# Reshaping a nanobody against a flavodoxin domain-containing protein

The starting design is a 125-residue nanobody (VHH) with no reliably predicted way of sitting on its target, a flavodoxin domain-containing protein from a Bacillota bacterium. Nothing here is measured in a lab: every structure and every outcome is a computed prediction.

Target: MKTLVIFESKYGSTEKYATDIAKRVDGDLCPFKKVKWKNIHDYDIIVFGSYIRGGKIQKIDDFLQHWEEMKDKAVLLFATGMGMANKESRENLIQTNVLGDYHLRFYQFRGSFDFSKLNFMDRLMFAQSLKFMEAHPELAGGNPQDISWVKDNPIEVYDNEKVDRVVNVIQEIKLGEASK

Starting design: EVQLQASGGGFVQPGGSLRLSCAASGYTFSRYSMGWFRQAPGKEREFVSAIKNDEGGSTYYADSVKGRFTISRDNSKNTVYLQMNSLRAEDTATYYCAPIPGSLSQLLQFGGLYWGQGTQVTVSS

Folding the sequences together gives this model.
């Protein structure tokens, strides 16, 4: 069985997860914008990894436009985000991104965050947003001390256990087909 | 990708009116409060108005615009509006719209907030 791992990444966390999964399952790795959809029929297992922005999994609508070409395949989706990865946030993501209409497995990964590594426009916009949240707690609901702390303290996260689970599910799919 | 398109700016005489629009895409518009901000040449960007994403649609205004400006939103069109009446010379600025995260977690989930391209409002006397 052949695996294709597709990723959409802005600051590298999603790409790192996708690269790891592709290596461990001996799959092909492809950035989303370089996917040749006519070749999707060569694969039995599709993994799509992307990042969450504002509750929306980036490129998810574009990916799901190709569902008819993938509906007979095993499809795994992972989304990398900075928020709490719990049952409530998972259900909110499923609902917001309309994932329940599709026969796919969905996983939520945590991403790393480093203010100093943001590009110029994102850094400027993030800094202005932090200043606003500190000045207007009634609107933004943030704790000013936590907000100030994140500017100086990178959040380094890599969910090894969740990567292991995705890899194991892919290997089980391969073994299940072989045992039939 | 997140996109915020502010429009409706222009030249207007003191006492006139303008209506700004901001079309948003690439994120879940209805889950975020929305704000209008402005920046005059040589000044820091300042808060103008906000409308919350709650069921009441609570609105907030800077003191300098209260009673003259009205914010509203249409979630079916992913659009926030700013009706500006009784315009004054000091309202001259580039106006920006942006989502307002309700928590640090929401801010981090945005991965850097976008203010979009602004729209110029010039009140000349």
């Amino acid at each position: 069985m052949k695996t294709l791992v597709i990723f959409e990444s802005k600051y590298g966390s999603t790409e790192k997860y996708a690269t790891d999964i592709a290596k461990r399952v001996d799959g092909d790795l492809c950035p989303f914008k370089k996917v040749k959809w006519k070749n999707i029929h060569d694969y039995d297992i599709i993994v799509f990894g992307s990042y969450i922005r504002g509750g929306k999994i980036q490129k998810i609508d574009d990916f799901l436009q190709h569902w008819e070409e993938m509906k007979d395949k095993a499809v795994l989706l992972f989304a990398t985000g900075m928020g709490m990865a719990n049952k409530e946030s998972r259900e909110n993501l499923i609902q917001t991104n309309v994932l329940g209409d599709y026969h796919l497995r969905f996983y939520q990964f945590r991403g790393s965050f480093d203010f100093s590594k943001l590009n110029f426009m994102d850094r400027l916009m993030f800094a202005q947003s932090l200043k606003f949240m500190e000045a207007h707690p009634e609107l933004a609901g943030g704790n000013p001390q936590d907000i100030s702390w994140v500017k100086d303290n990178p959040i380094e996260v890599y969910d090894n256990e969740k990567v292991d689970r995705v890899v194991n599910v892919i290997q089980e799919i391969k073994l299940g087909e072989a045992s039939k | 990708e997140v996109q915020l398109q502010a429009s409706g700016g222009g030249f207007v005489q003191p006492g006139g009116s303008l209506r700004l629009s901001c079309a948003a895409s690439g994120y879940t518009f209805s889950r975020y409060s929305m704000g209008w901000f402005r920046q005059a040449p040589g000044k820091e960007r300042e808060f103008v108005s906000a409308i919350k994403n709650d069921e009441g649609g609570s609105t907030y205004y800077a003191d300098s615009v209260k009673g003259r400006f009205t914010i509203s939103r249409d979630n079916s069109k992913n659009t926030v509006y700013l009706q500006m009446n009784s315009l004054r010379a000091e309202d001259t600025a580039t106006y920006y719209c942006a989502p307002i995260p309700g928590s640090l977690s929401q801010l981090l989930q945005f991965g850097g907030l976008y203010w979009g391209q602004g729209t110029q409002v010039t009140v000349s006397s």

Numbering runs sequentially along each chain, without an antibody scheme. CDR1, CDR2 and CDR3 are the nanobody's variable loops, and target residues are always labelled as such. Each design is built on and compared with the working design, the best one so far.

## L108R

If L108R is engineered into CDR3, the target is predicted to find the binder a looser partner. The swap trades a hydrophobic side chain for a positive charge, but neither version settles into a dependable pose, so no contact explains the loss. The starting design stays.

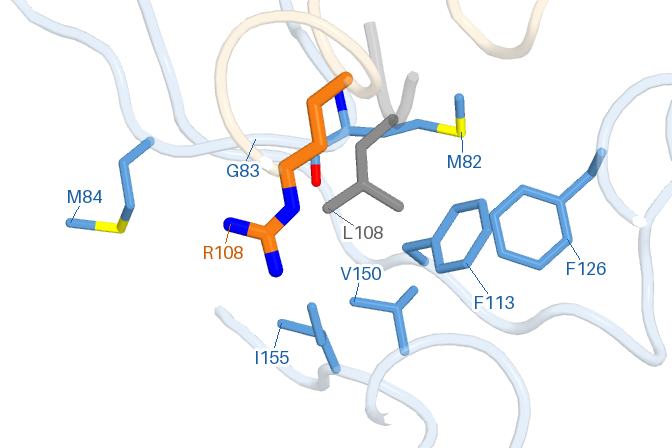
L108R with target M82, F113, F126 and V150, showing the old side chain in gray, the new one in orange and target residues in blue. These views use one predicted model apiece and draw its polar contacts as dashes; a bond that most other predictions lack is treated as absent in the text.

## G102W and L104M

G102W with L104M likely disfavors complex formation. CDR3 gains a bulky ring and a more flexible hydrophobic chain. Placement on the target remains uncertain, leaving no contacts to interpret, and neither swap is kept.

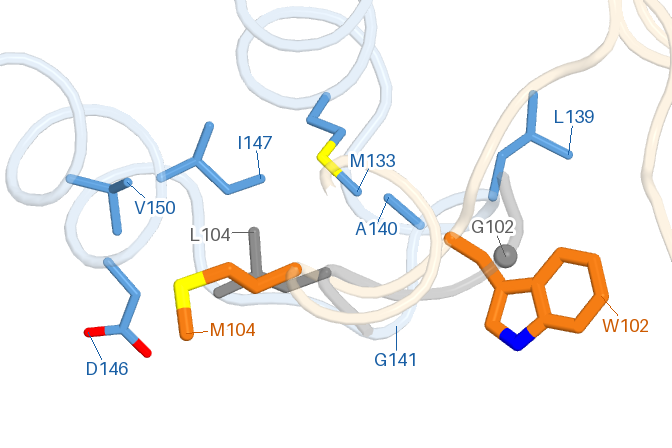
G102W and L104M with target M133, L139, A140, I147 and V150.

## G102S and L113M

Now, when it comes to G102S and L113M, predicted binding gets better. The binder takes up a defined position. In CDR3, S102 makes a backbone-to-backbone hydrogen bond with target loop residue G141. M113 lies against the target's helical S129 and F132, with a backbone hydrogen bond to that serine.

Flexible methionine may fit the helix better than branched leucine, and serine may restrain the loop more than glycine, but their contributions cannot be separated. Both enter the working design.

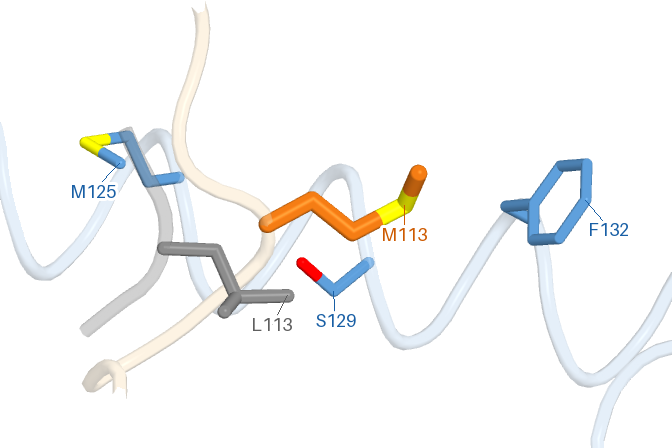
L113M with target M125, S129 and F132.

## T28V, Q109D and G112F

For the modelled complex, T28V with Q109D and G112F is an affinity-enhancing change. In CDR1, V28 gives up threonine's side-chain hydrogen bond to target G54, keeps the backbone one, and rests against target G55 and T96.

In CDR3, Q109 and G112 only graze the target. D109 instead hydrogen-bonds to the backbone of target M82, sits against target G81 and M82, and pairs backbones with target G54. F112 covers the target helix at D122, M125 and F126. Closer packing plausibly outweighs a lost contact between binder V2 and target R53. All three swaps carry forward.

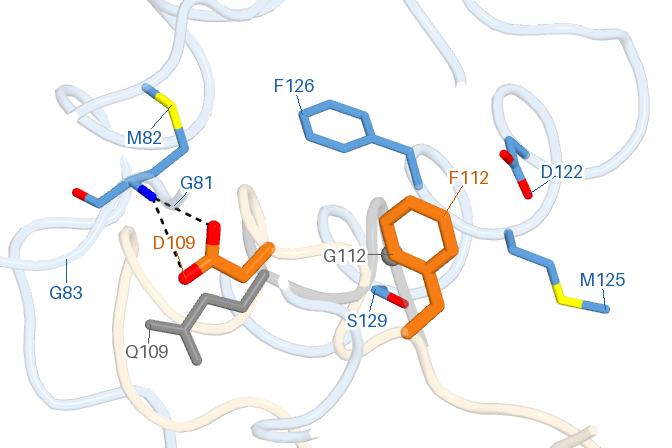
Q109D and G112F with target G81, M82, D122, M125 and F126.

## V28T, L108F and M113F

Looking at V28T, L108F and M113F, the predicted binding verdict is strongly unfavorable. F108 keeps leucine's contacts with target M82 and F113 and adds target V150, while binder R31 meets target N92. However, binder T28 and F113 lose their predecessors' backbone hydrogen bonds and close packing, and D109 lets go of target G81 and M82. The larger rings may displace CDR3, though no single swap can be blamed. None is kept.

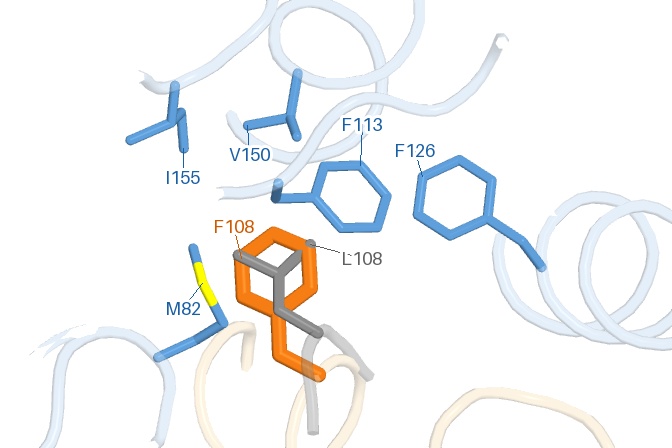
L108F with target M82, F113, F126 and V150.

## Y27F, L107Y and Y114F

With Y27F, L107Y and Y114F built in, the target is expected to find the binder a looser partner. F27 slips from close contact with target G54, and F114 lacks the hydroxyl for Y114's hydrogen bond to target R53. Y107 retains target M133 but trades target F126 for S129 and I147. Its polar tip may suit that largely hydrophobic patch less well than leucine. The working design stands.

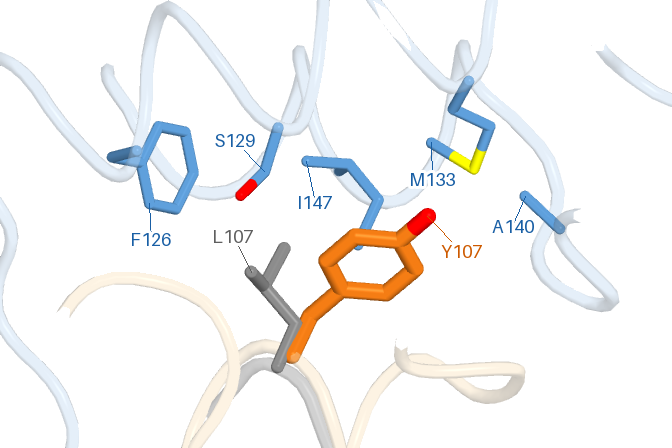
L107Y with target F126, S129, M133 and I147.

## G26D

G26D likely works against complex formation. Neither residue holds a lasting contact with the target, yet nearby V28 loses its backbone bond to target G54 and its packing against target G55 and T96. The effect appears indirect: in this version of CDR1, glycine may permit a backbone shape that seats V28. Glycine stays.

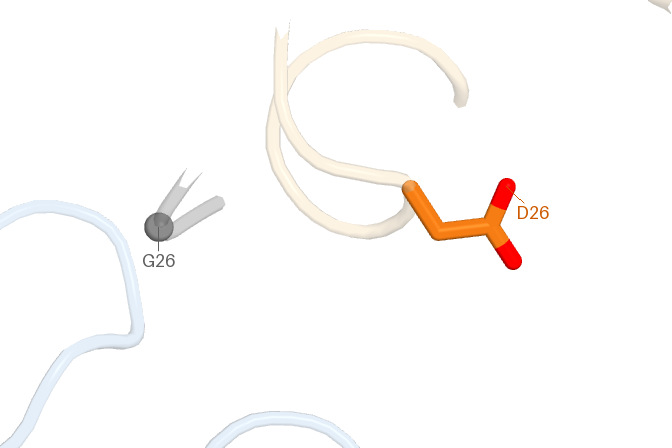
G26D, with the old binder laid onto the new pose and no target residue near enough to draw.

## R31S, P101A and L104I

When it comes to R31S, P101A and L104I, predicted binding stays about where it was. Position 31 only brushes the target either way. A101 loses proline's contact with target M133, and I104 keeps target I147 but loses V150. These losses seem tolerable, or are offset within the group. The swaps are not carried forward.

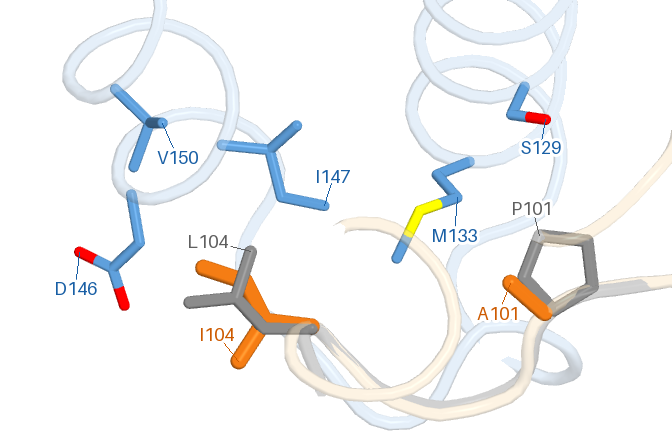
L104I and P101A with target M133, I147 and V150.

## I100Y, L104I and M113H

The I100Y, L104I and M113H variant is, by prediction, a sharply affinity-reducing change. The binder no longer has a well-defined placement. Beforehand, I100 and M113 both lean on target F132, and L104 on target I147 and V150. Since L104I also appears in the preceding neutral design, suspicion falls on putting two polar rings beside the target's phenylalanine. All three swaps are dropped.

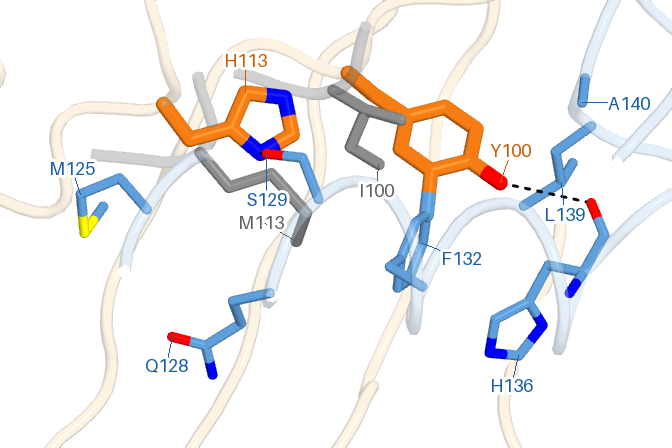
M113H and I100Y with target S129, F132, H136 and L139.

## Y32F

Looking at Y32F, the computed binding verdict is unfavorable. This CDR1 ring lies against target G54 with or without its hydroxyl, and binder Y114 even gains packing against target R53. The contacts do not explain the decline, and the working design is unchanged.

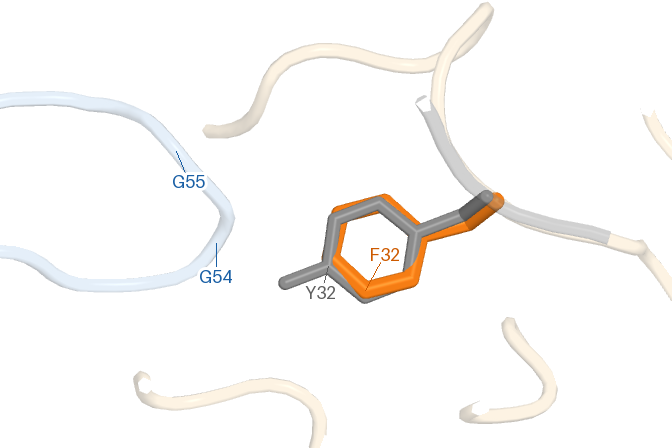
Y32F with target G54 and G55.

## Y27L, Y32F and E55D

If Y27L, Y32F and E55D go in together, the target is predicted to find the binder a tighter partner. L27 and F32 rest on target G54 just as the tyrosines do, and binder position 55, in CDR2, makes no persistent contact before or after.

The contacts offer no clear cause. Because Y32F alone is unfavorable, the gain presumably comes from its companions or from the combination. All three join the working design.

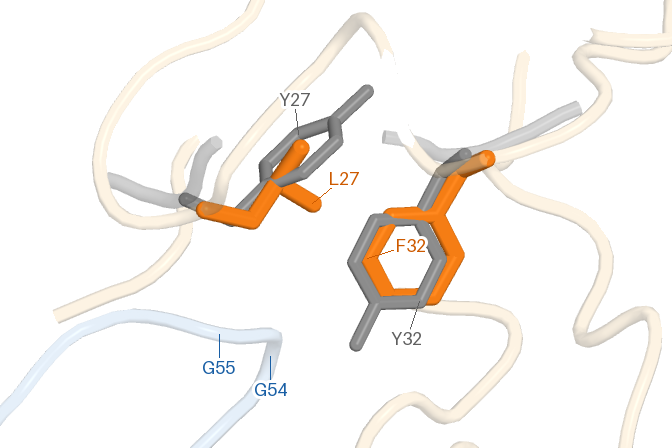
Y27L and Y32F with target G54 and G55.

## G26D beside L27

G26D, made in this new background, likely leaves complex formation about unaffected. G26 skims target R53 and K56, while D26 skims only the lysine. This time V28 keeps its hold, which suggests that the swap's cost depends on the surrounding loop. The working design retains glycine.

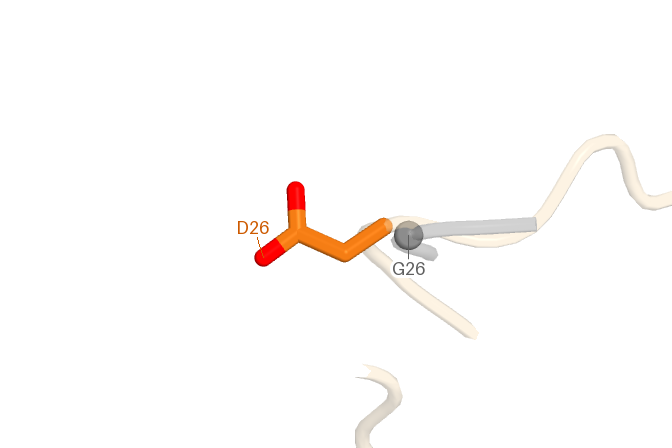
G26D, with no target residue close enough to show.

## L27H, A50W and S102V

Now, with L27H, A50W and S102V, modelled binding gets much worse, and no trustworthy pose remains. In the working design, L27 touches target G54, A50 in CDR2 sits against target L139, and S102 skirts the target's 139–142 stretch. Tryptophan and branched valine may crowd that stretch, consistent with the earlier setback involving G102W, though histidine could also contribute. The swaps are discarded.

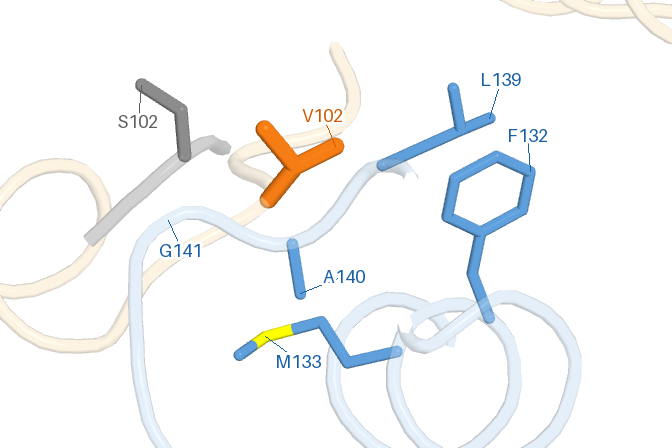
S102V with target M133, L139, A140 and G141.

## V28T, D109G and F112S

For the predicted complex, V28T with D109G and F112S is a strongly affinity-reducing change. The binder's position becomes uncertain. Glycine removes the side chain that bonds to the backbone of target M82, serine removes the ring covering target D122, M125 and F126, and threonine adds polarity where V28 meets target G55 and T96. These same positions improved together earlier, which supports their importance as a group. V28, D109 and F112 stay.

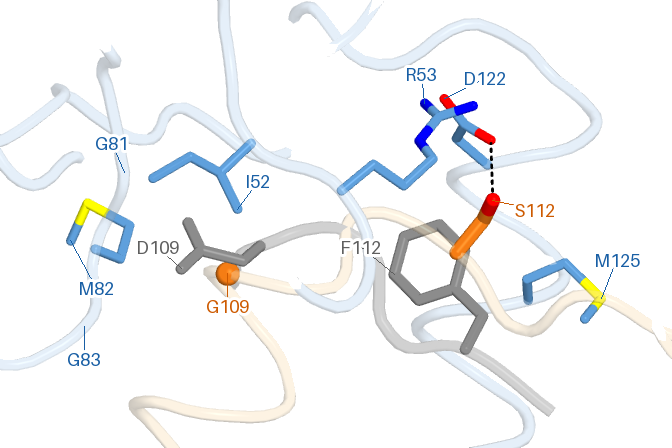
D109G and F112S with target I52, G81, M82, D122 and M125.

## L107I, F112W and Y114F

Looking at L107I, F112W and Y114F, the expected binding verdict is unfavorable. I107 keeps target F126 and M133 and adds I147, but W112 makes only glancing contact with the helix that F112 covers. F114 loses tyrosine's bond to target R53 and its packing against target M125, and binder P101 leaves target M133. Tryptophan may be too large to seat here, although its effect is not isolated. Nothing carries forward.

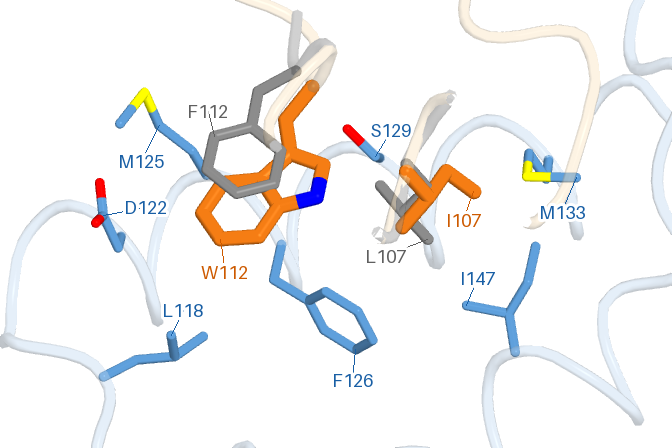
F112W and L107I with target D122, M125, F126, M133 and I147.

## F32L, I100F and S103D

If F32L, I100F and S103D are introduced, the target is predicted to find the binder a far looser partner. F100 preserves isoleucine's contacts with target F132 and L139. However, D103 in CDR3 loses serine's backbone pairing with target A140, binder K52 loses its bond to the backbone of target E138, and binder positions 27 and 32 both leave target G54. Weakening two separate patches may explain the size of the drop. The working design stands.

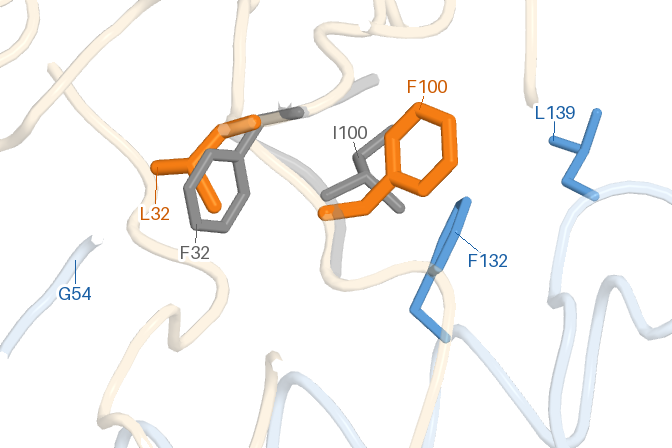
I100F and F32L with target G54, F132 and L139.

## R31G

R31G likely favors complex formation. In CDR1, R31 only brushes target N92, and G31 has no regular partner. Elsewhere, binder F110 gains contact with target Y51, while Y114 loses its hydrogen bond to target R53. The benefit seems indirect, perhaps because glycine's backbone freedom lets the loops resettle. The swap is kept.

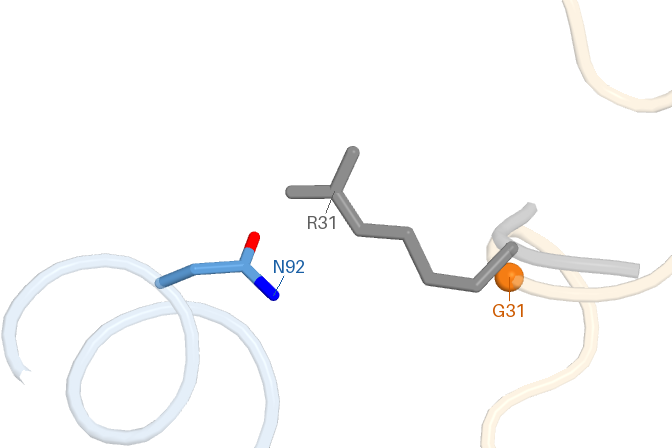
R31G with target N92.

## The resulting design

The R31G design is the best overall, with a confidently modelled interface and predicted binding far better than the start. It carries Y27L, T28V, R31G, Y32F, E55D, G102S, Q109D, G112F and L113M.

Final design: EVQLQASGGGFVQPGGSLRLSCAASGLVFSGFSMGWFRQAPGKEREFVSAIKNDDGGSTYYADSVKGRFTISRDNSKNTVYLQMNSLRAEDTATYYCAPIPSSLSQLLDFGFMYWGQGTQVTVSS

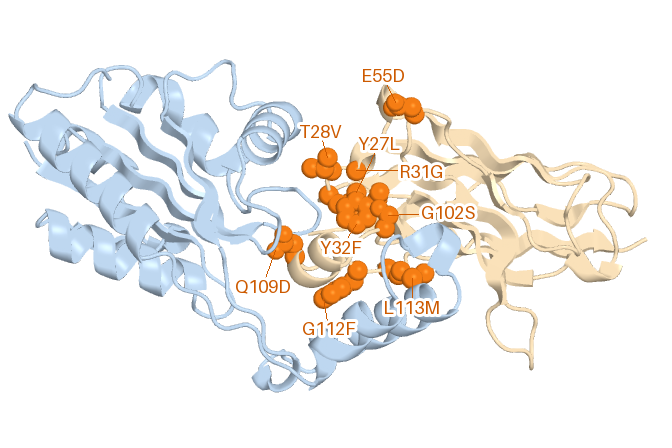
The whole final complex, with the target in pale blue, the binder in pale orange and side chains that differ from the start as orange spheres.

## What this target wants from a binder

The predictions favor a largely hydrophobic CDR3 fitted against the target's helices, though most evidence comes from grouped swaps. Aliphatic I100 and flexible M113 meet target F132, and F112 covers target M125 and F126. Leucines at 104, 107 and 108 cover a surface that includes target M82, F126, M133, I147 and V150. Framework F37 and F47 add aromatic packing around target F132.

The favored hydrogen bonds mostly use the target's backbone. Short, polar D109 engages target G54 and M82, S103 pairs with target A140, and K52 reaches target E138. Small residues at binder positions 50 and 102 suit the stretch around target L139. In CDR1, the predictions favor nonpolar L27, V28 and F32 together around target G54, with glycine at 31.

Changes to avoid include arginine at 108 and combinations that put rings at 50, 100, 102, 107, 108 or 113, place aspartate at 103, strip the side chain from 109, or shrink or enlarge F112. Here the predictions reward fit over bulk, and a swap's value can shift with its neighbors.